Target, AraC effector-binding domain-containing protein: MKIEEKTLEPLLIAGIRTRGKYSECDKLFSTLGRRVGRHISGPGMNLYYDEEYREEDADFESCFPIRKPIDVEGVDIRELPGGRCLSYLHHGPYETLCESYEKIFDHSQSIGMQIKYPIREIYIKGPGMIFRGNPKKYITEIQFLFKD

Starting binder, a 93-residue minibinder: SKKEELEEIRKKGEKLLKKFEKLKKSGKITEEQLEEIQEELDQMVSGWGASEEVMEKARKMAAKYEETGDLEILLELISYMLKSLQKYVEENQ

Backbone model:
Amino acid sequence: MKIEEKTLEPLLIAGIRTRGKYSECDKLFSTLGRRVGRHISGPGMNLYYDEEYREEDADFESCFPIRKPIDVEGVDIRELPGGRCLSYLHHGPYETLCESYEKIFDHSQSIGMQIKYPIREIYIKGPGMIFRGNPKKYITEIQFLFKD
Amino acid sequence: SKKEELEEIRKKGEKLLKKFEKLKKSGKITEEQLEEIQEELDQMVSGWGASEEVMEKARKMAAKYEETGDLEILLELISYMLKSLQKYVEENQ
């Protein structure tokens, strides 16, 4: 398992930010799917604004990349900044994701990195809108951007 | 247009149902083919923007299919989604 450094391009997104339980993201992704539809151009993402884990009162945003600017009620349309990041590919079920976060976080500390929040979690391969699929085949990318 | 997009999705859904019925009758459907059918159905609902009511029922059927491997449940799910989309298209003409 390797931590890589990447340079990200800016990314146009459609998102819904909330304060609540992380499990609420399923409803947010469903709402985005209904409202944004065929404009979606890539995998879904969660953006985590808190610097520490907050089970009941998390500040997070569920979003999808989109092809072009649109105007959709109740959905924030904006460009997510690019820049240098640390990237880690987590293979497998979400239950072991904490092990991957530990590794990338420890590495970031070892190199004196200041993290530019939010942290990005990209569901490259995961459950679909109606099917769960096989958790052993999930692929989740964790991205920590460097603070300038 | 939205109407053209929905009709295209409906046509793709009809082809998906026929494809699945043919594969099911052959008795030789592979895991890879089932994954493709599932991905196509997920894409259909994403493009359509199905209601929460339709999505909740679809997810319950999908969960039962995934637990049992019962292809009749998958057939029912695809058929349900097509029927729901057809009704939605008719109501919004």

The structures of the complexes were modelled, and the effect of each edit on binding was estimated by computational scoring of those models; nothing here was measured.

### Variant 1: Leu41, Asp42 and Ala50

The first variant combined p.Leu41Val + p.Asp42Asn + p.Ala50Val. It was predicted to be tolerated, with no clear change in binding, so the starting design remained the working design. On helix 2, Val41 still packed against target Ile130 and Phe131, as Leu41 had. The Asp42 side chain had hydrogen-bonded to the backbone of target Met129, Ile130 and Phe131; Asn42 kept the last two of these bonds. Residue 50, in the loop after helix 2, only grazed target Arg34 before and after. Asparagine is polar like aspartate, which probably explains why most of this bonding survived.

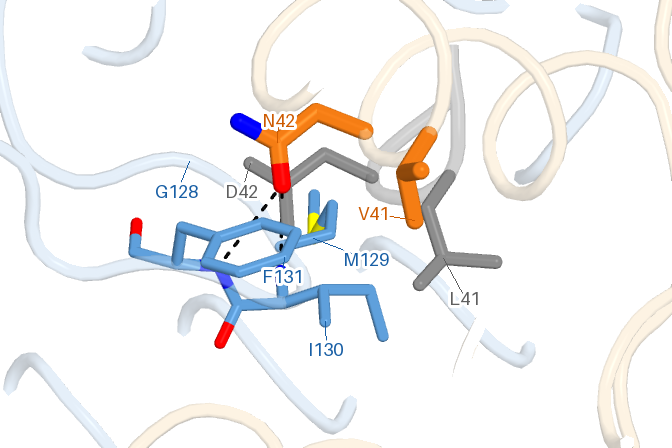
Binder edits p.Leu41Val and p.Asp42Asn near target Gly128, Met129, Ile130 and Phe131, with the old side chains in gray, the new ones in orange and the target residues in blue. In every panel, a dashed line is a polar contact in that particular model; the text goes by what most predictions agree on, which may be fewer bonds.

### Variant 2: Gln38 and Lys64

The next variant carried p.Gln38Ala + p.Lys64Glu. No meaningful difference in binding was computed, and neither edit was carried forward. Gln38, on helix 2, lay against target Phe131, and the smaller Ala38 still did. Residue 64, on helix 3, had no lasting contact with the target in either form, so its reversal of charge had little to act on directly. The retained contact with Phe131 is consistent with the neutral result.

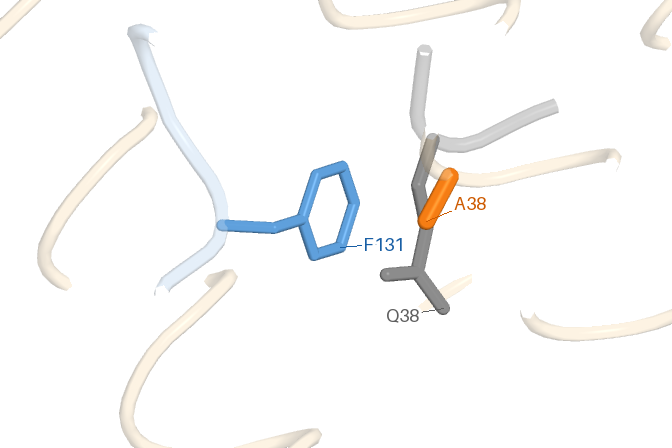
Binder edit p.Gln38Ala beside target Phe131.

### Variant 3: Glu31 and Ala62

This variant paired p.Glu31Asp with p.Ala62His. It was predicted to be strongly damaging, and the working design was unchanged. Glu31, on helix 2, had made only slight contact with target Lys137, and Asp31 made none that lasted. On helix 3, Ala62 packed on target Phe131; His62 touched both Ile130 and Phe131. Around it, however, binder Tyr65 and Glu66 lost their packing on Phe131, and Arg59 lost its hydrogen bond to target Ser30. A likely reason is that the larger, polar histidine disturbed a closely packed region, though the two edits were not separated.

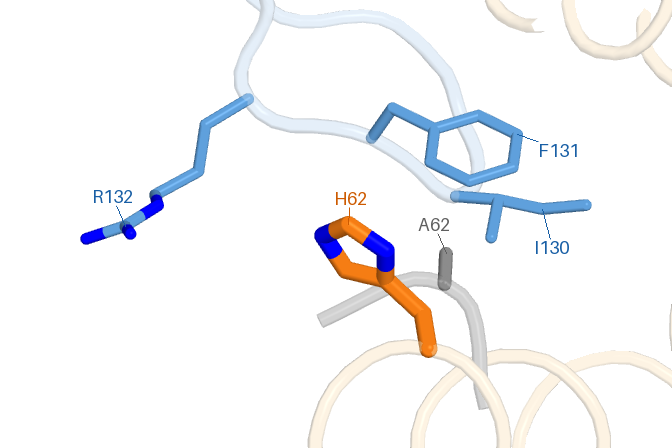
Binder edit p.Ala62His near target Ile130, Phe131 and Arg132.

### Variant 4: Glu5, Asp42 and Arg59

Here the edits were p.Glu5Trp + p.Asp42Glu + p.Arg59Pro. Together they were computed to be neutral, and the working design stayed as it was. On helix 1, Trp5 still packed on target Arg38 but could not keep the salt bridge made by Glu5. Glu42 retained all three hydrogen bonds to the target backbone and packed more widely, over Gly128 to Phe131. Pro59 kept its contact with target Ile130 but lost the hydrogen bonds Arg59 had made to Ser30 and to the backbone of Met129. Gains at one position may have offset losses at others; the contacts do not settle it.

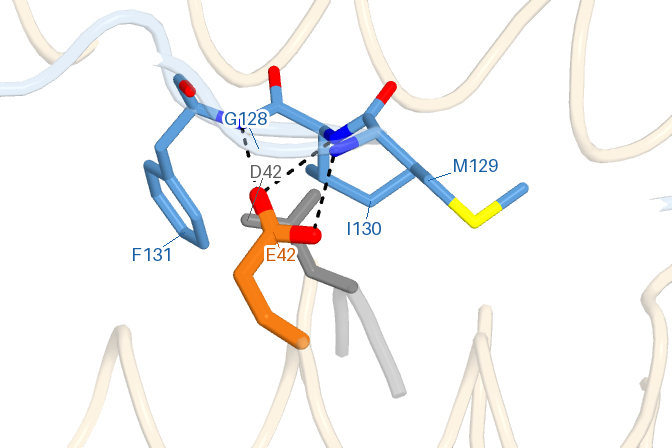
Binder edit p.Asp42Glu near target Gly128, Met129, Ile130 and Phe131.

### Variant 5: Gly49 and Tyr65

This variant contained p.Gly49Gln + p.Tyr65Glu. Its predicted binding was about level with that of the working design, which was kept. In the loop after helix 2, Gly49 had only brushed target Gly33 and Arg34; the Gln49 side chain packed on Arg34 and hydrogen-bonded to its backbone. On helix 3, Tyr65 had packed on target Phe131, whereas Glu65 hardly reached it. The new polar contact may have compensated for the lost aromatic one, but only the pair was tested.

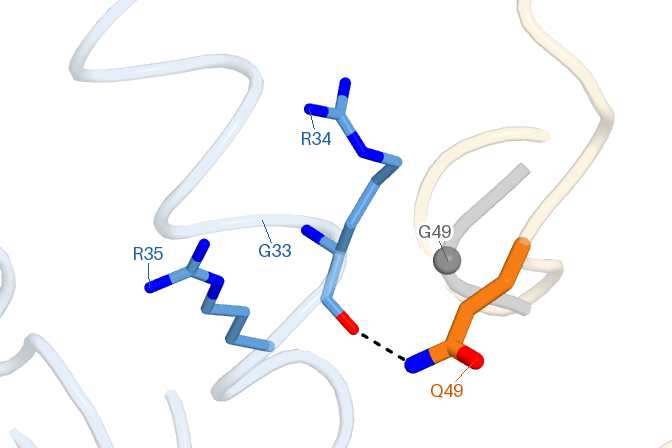
Binder edit p.Gly49Gln near target Gly33, Arg34 and Arg35.

### Variant 6: Val45 and Ala58

The edits were p.Val45Thr + p.Ala58Val. They were predicted to be tolerated, without a gain that would replace the working design. Val45, on helix 2, packed on target Met129 and Ile130; Thr45 kept only the Ile130 contact. Val58, on helix 3, still packed on Ile130, as Ala58 had. Binder Met81 newly reached Ile130 while Leu41 drew away from it. The overall hydrophobic cover of Ile130 therefore changed little, which may be why the prediction did too.

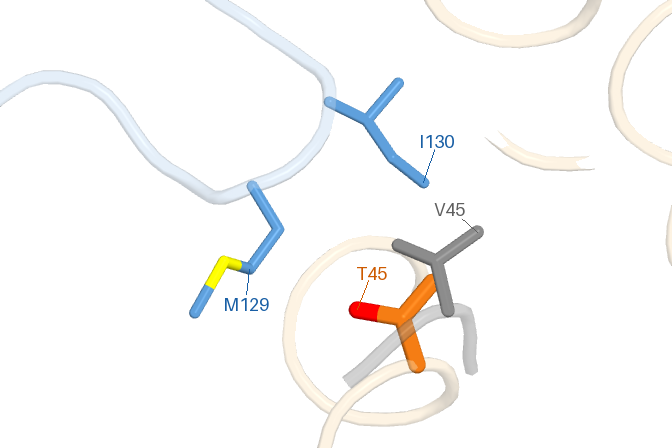
Binder edit p.Val45Thr near target Met129 and Ile130.

### Variant 7: Lys2, Asp42 and Met55

This variant joined p.Lys2Arg + p.Asp42Asn + p.Met55Phe. It outperformed the working design in silico, and all three edits were carried forward. On helix 1, Lys2 had no lasting target contact; Arg2 packed on target Arg38 despite their like charges. Asn42 kept the three backbone hydrogen bonds of Asp42. On helix 3, Met55 had packed on target Met129 and Ile130, and Phe55 added Ser30 and Arg34. The broader contact of the large aromatic side chain is a plausible source of the gain, but the variant does not isolate it.

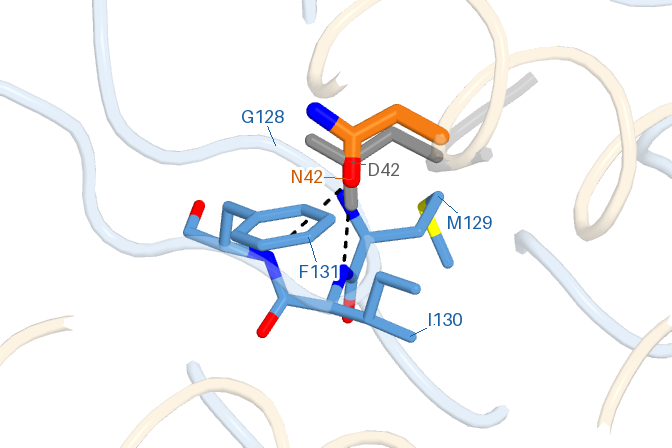
Binder edit p.Asp42Asn near target Gly128, Met129, Ile130 and Phe131.

### Variant 8: Ser46 and Ala50

Built on the updated design, this variant added p.Ser46Leu + p.Ala50Pro. A further gain was predicted, and both edits entered the working design. Ser46, near the end of helix 2, had packed on target Gly37; Leu46 covered Gly33, Gly37 and Met129 and kept the backbone-to-backbone hydrogen bond with target Arg38. In the loop, Ala50 had barely met target Arg34, while the backbone of Pro50 hydrogen-bonded to it. Leucine's larger nonpolar surface probably suits this glycine-lined patch, although proline may have contributed as well.

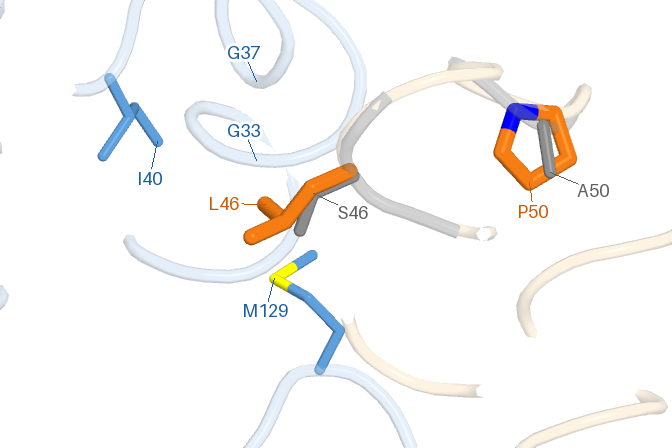
Binder edits p.Ser46Leu and p.Ala50Pro near target Gly33, Gly37, Ile40 and Met129.

### Variant 9: Gln38 and Arg59

The edits tested were p.Gln38Ala + p.Arg59Lys. The pair was computed to be highly unfavorable, so the working design was retained. Ala38 still packed on target Phe131. Arg59 had formed a salt bridge with target Asp26, a hydrogen bond to Ser30 and packing on Ile130; Lys59 kept only the hydrogen bond. Binder Glu35 also lost its salt bridge with target Lys137. The loss of two charge pairs fits a weaker prediction, but the contacts do not show which edit was responsible.

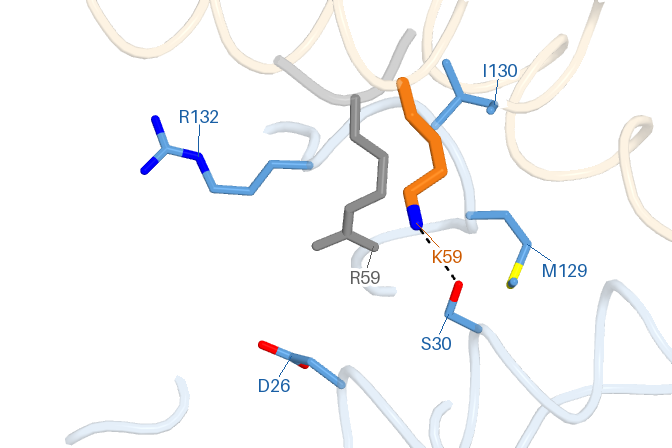
Binder edit p.Arg59Lys near target Asp26, Ser30, Met129, Ile130 and Arg132.

### Variant 10: Gly47 and Arg59

This variant combined p.Gly47Asp + p.Arg59Lys. It was predicted to bind more tightly than the working design, and both edits were carried forward. Residue 47, at the end of helix 2, made only slight contact with target Arg38 in either form. Lys59 this time held the salt bridge with target Asp26 and the packing on Ile130, losing only the hydrogen bond to Ser30. Binder Glu5 lost its salt bridge with Arg38. These contacts do not explain the gain, but they show that lysine can preserve the charge pair at position 59.

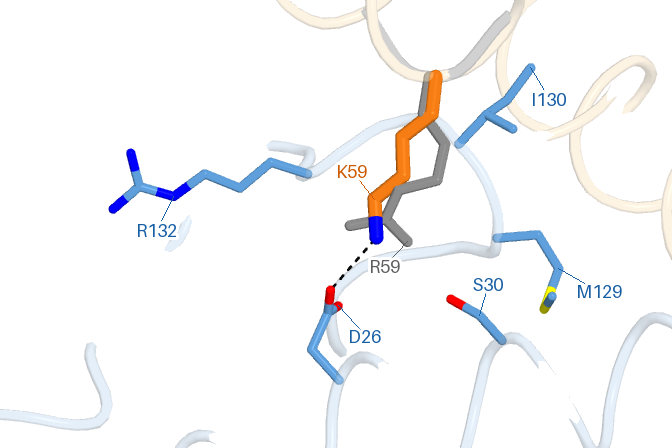
Binder edit p.Arg59Lys near target Asp26, Ser30, Met129, Ile130 and Arg132, here made alongside p.Gly47Asp.

### Variant 11: Gln38 and Leu77

Next came p.Gln38Asn + p.Leu77Val. The computed effect was negligible, and the working design did not change. Asn38 packed on target Phe131 just as Gln38 had. On helix 4, Leu77 had packed on Phe131, while the shorter Val77 made only marginal contact with Ile130 and Phe131. Elsewhere, Glu52 gained packing on target Arg34 and Ala58 lost its contact with Ile130. The neighboring contacts that remained on Phe131 may have cushioned the trimming at position 77.

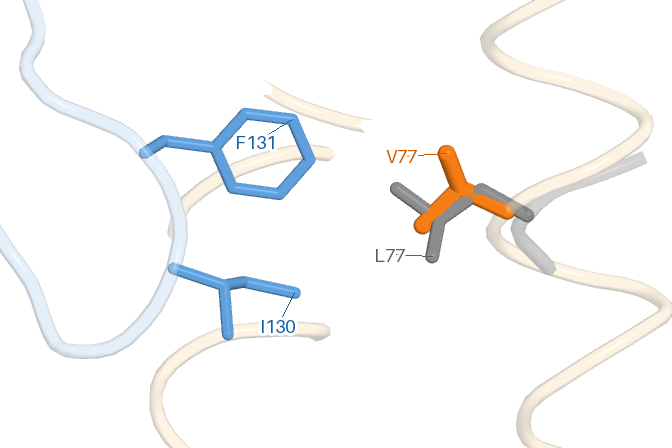
Binder edit p.Leu77Val near target Ile130 and Phe131.

### Variant 12: Glu35 and Leu74

This variant held p.Glu35Asp + p.Leu74Ala. It underperformed the working design in silico and was not kept. Asp35, on helix 2, preserved the salt bridge with target Lys137. On helix 4, Leu74 had packed on target Phe131, but Ala74 made no lasting contact. Asn42 also lost its hydrogen bond to the backbone of Met129. With the charge pair intact, the missing leucine packing is the likelier reason for the loss, though the edits were tested together.

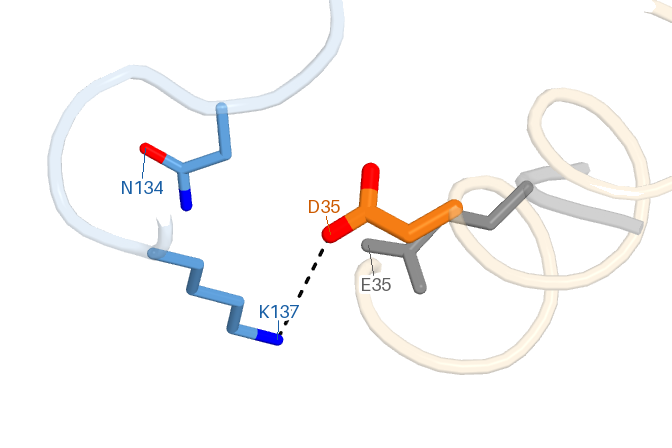
Binder edit p.Glu35Asp near target Asn134 and Lys137.

### Variant 13: Leu46, Glu52 and Ala62

The edits were p.Leu46Ala + p.Glu52Trp + p.Ala62Val. A large predicted loss followed, and the working design stood. Ala46 gave up the packing on target Gly33 and Gly37, the backbone hydrogen bond with Arg38, and all but a trace of contact with Met129. On helix 3, Trp52 packed on target Arg34, which Glu52 had scarcely touched, and Val62 still packed on Ile130 and Phe131. Pro50 lost its backbone hydrogen bond to Arg34. The loss of nonpolar cover at position 46 probably mattered, but its share cannot be separated.

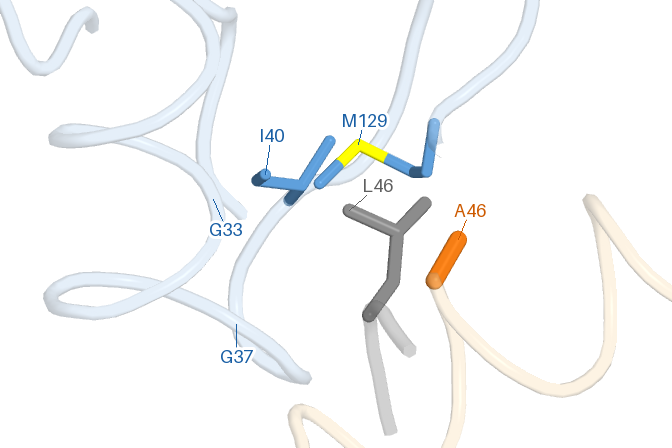
Binder edit p.Leu46Ala near target Gly33, Gly37, Ile40 and Met129.

### Variant 14: Leu41, Ala58 and Glu66

This variant brought together p.Leu41Ile + p.Ala58Glu + p.Glu66Trp. It was predicted to bind more weakly, and none of the edits was adopted. Ile41 still packed on target Phe131, and Glu58 on Ile130. At the far end of the helix 3 contact surface, the Glu66 side chain had hydrogen-bonded to the backbone of target Arg132 and Gly133 and packed on Phe131 and Arg132; Trp66 barely met Gly133. The loss of those polar contacts is a reasonable explanation, but a charge placed beside Ile130 at position 58 may also have hurt.

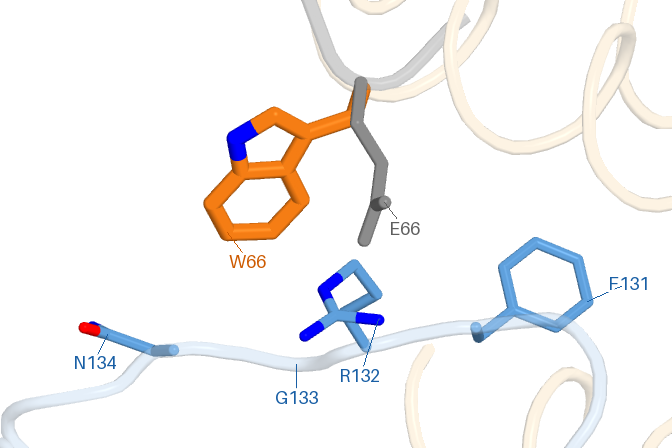
Binder edit p.Glu66Trp near target Phe131, Arg132, Gly133 and Asn134.

### Variant 15: Lys59 and Ala62

The last variant carried p.Lys59Asn + p.Ala62Val. It was computed to be unfavorable, leaving the working design in place. Lys59 had paired with target Asp26 and packed on Ile130; Asn59 only skimmed Met129 and Ile130. Val62 kept the contacts of Ala62, but Glu66 lost its packing on Phe131 and its hydrogen bond to the backbone of Gly133. Uncharged asparagine cannot form a salt bridge with Asp26, a probable part of the loss.

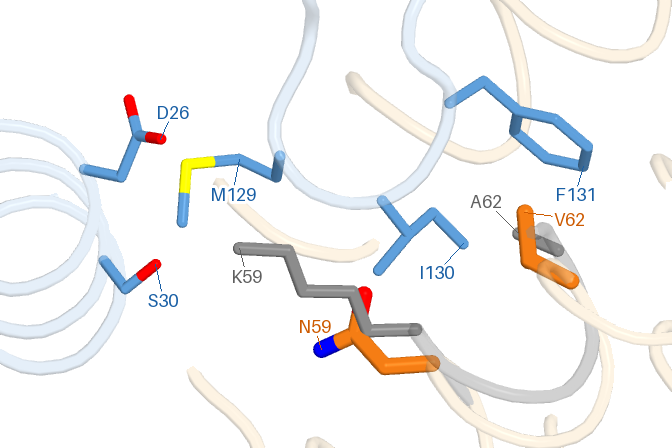
Binder edits p.Lys59Asn and p.Ala62Val near target Asp26, Ser30, Met129, Ile130 and Phe131.

### The final design

The best design was the one reached in variant 10, carrying p.Lys2Arg, p.Asp42Asn, p.Ser46Leu, p.Gly47Asp, p.Ala50Pro, p.Met55Phe and p.Arg59Lys. It was predicted to bind far more tightly than the starting design.

Final binder: SRKEELEEIRKKGEKLLKKFEKLKKSGKITEEQLEEIQEELNQMVLDWGPSEEVFEKAKKMAAKYEETGDLEILLELISYMLKSLQKYVEENQ

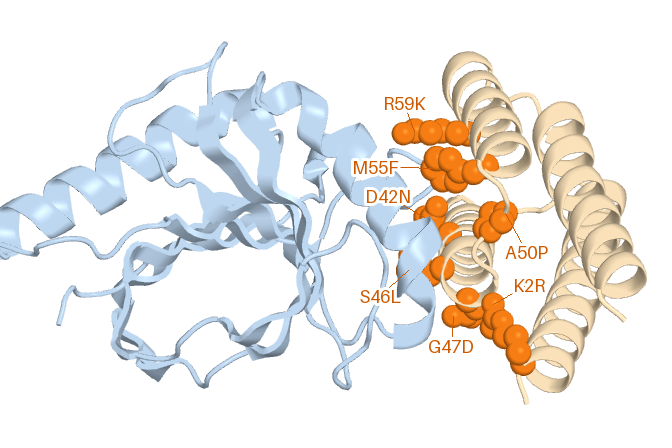
The whole final complex, with the target in pale blue, the binder in pale orange and the side chains that differ from the start shown as orange spheres.

### What this target favors in a binder

The predictions favor a nonpolar surface over target Met129, Ile130 and Phe131, edged by polar and charged contacts. Leucine at binder position 46 and phenylalanine at 55 appeared in variants with predicted gains, and leucine at 74 seems worth keeping. Position 62 is best left as alanine: histidine and valine appeared only in variants predicted to be weaker, always with other edits. Positions 41, 45, 58 and 77 accepted modest nonpolar or similarly sized changes, but glutamate at 58 occurred in a losing variant.

Among the polar positions, residue 42 should be able to hydrogen-bond to the target backbone; aspartate, asparagine and glutamate all did so. Glutamate at 66 did the same for Arg132 and Gly133, and tryptophan there is best avoided. An acidic residue at 35 suits target Lys137. A basic residue at 59 suits Asp26, though proline was tolerated there in the starting design and lysine fared differently with different partners. Because nearly every edit was tested in company, these preferences remain predictions to be checked one change at a time.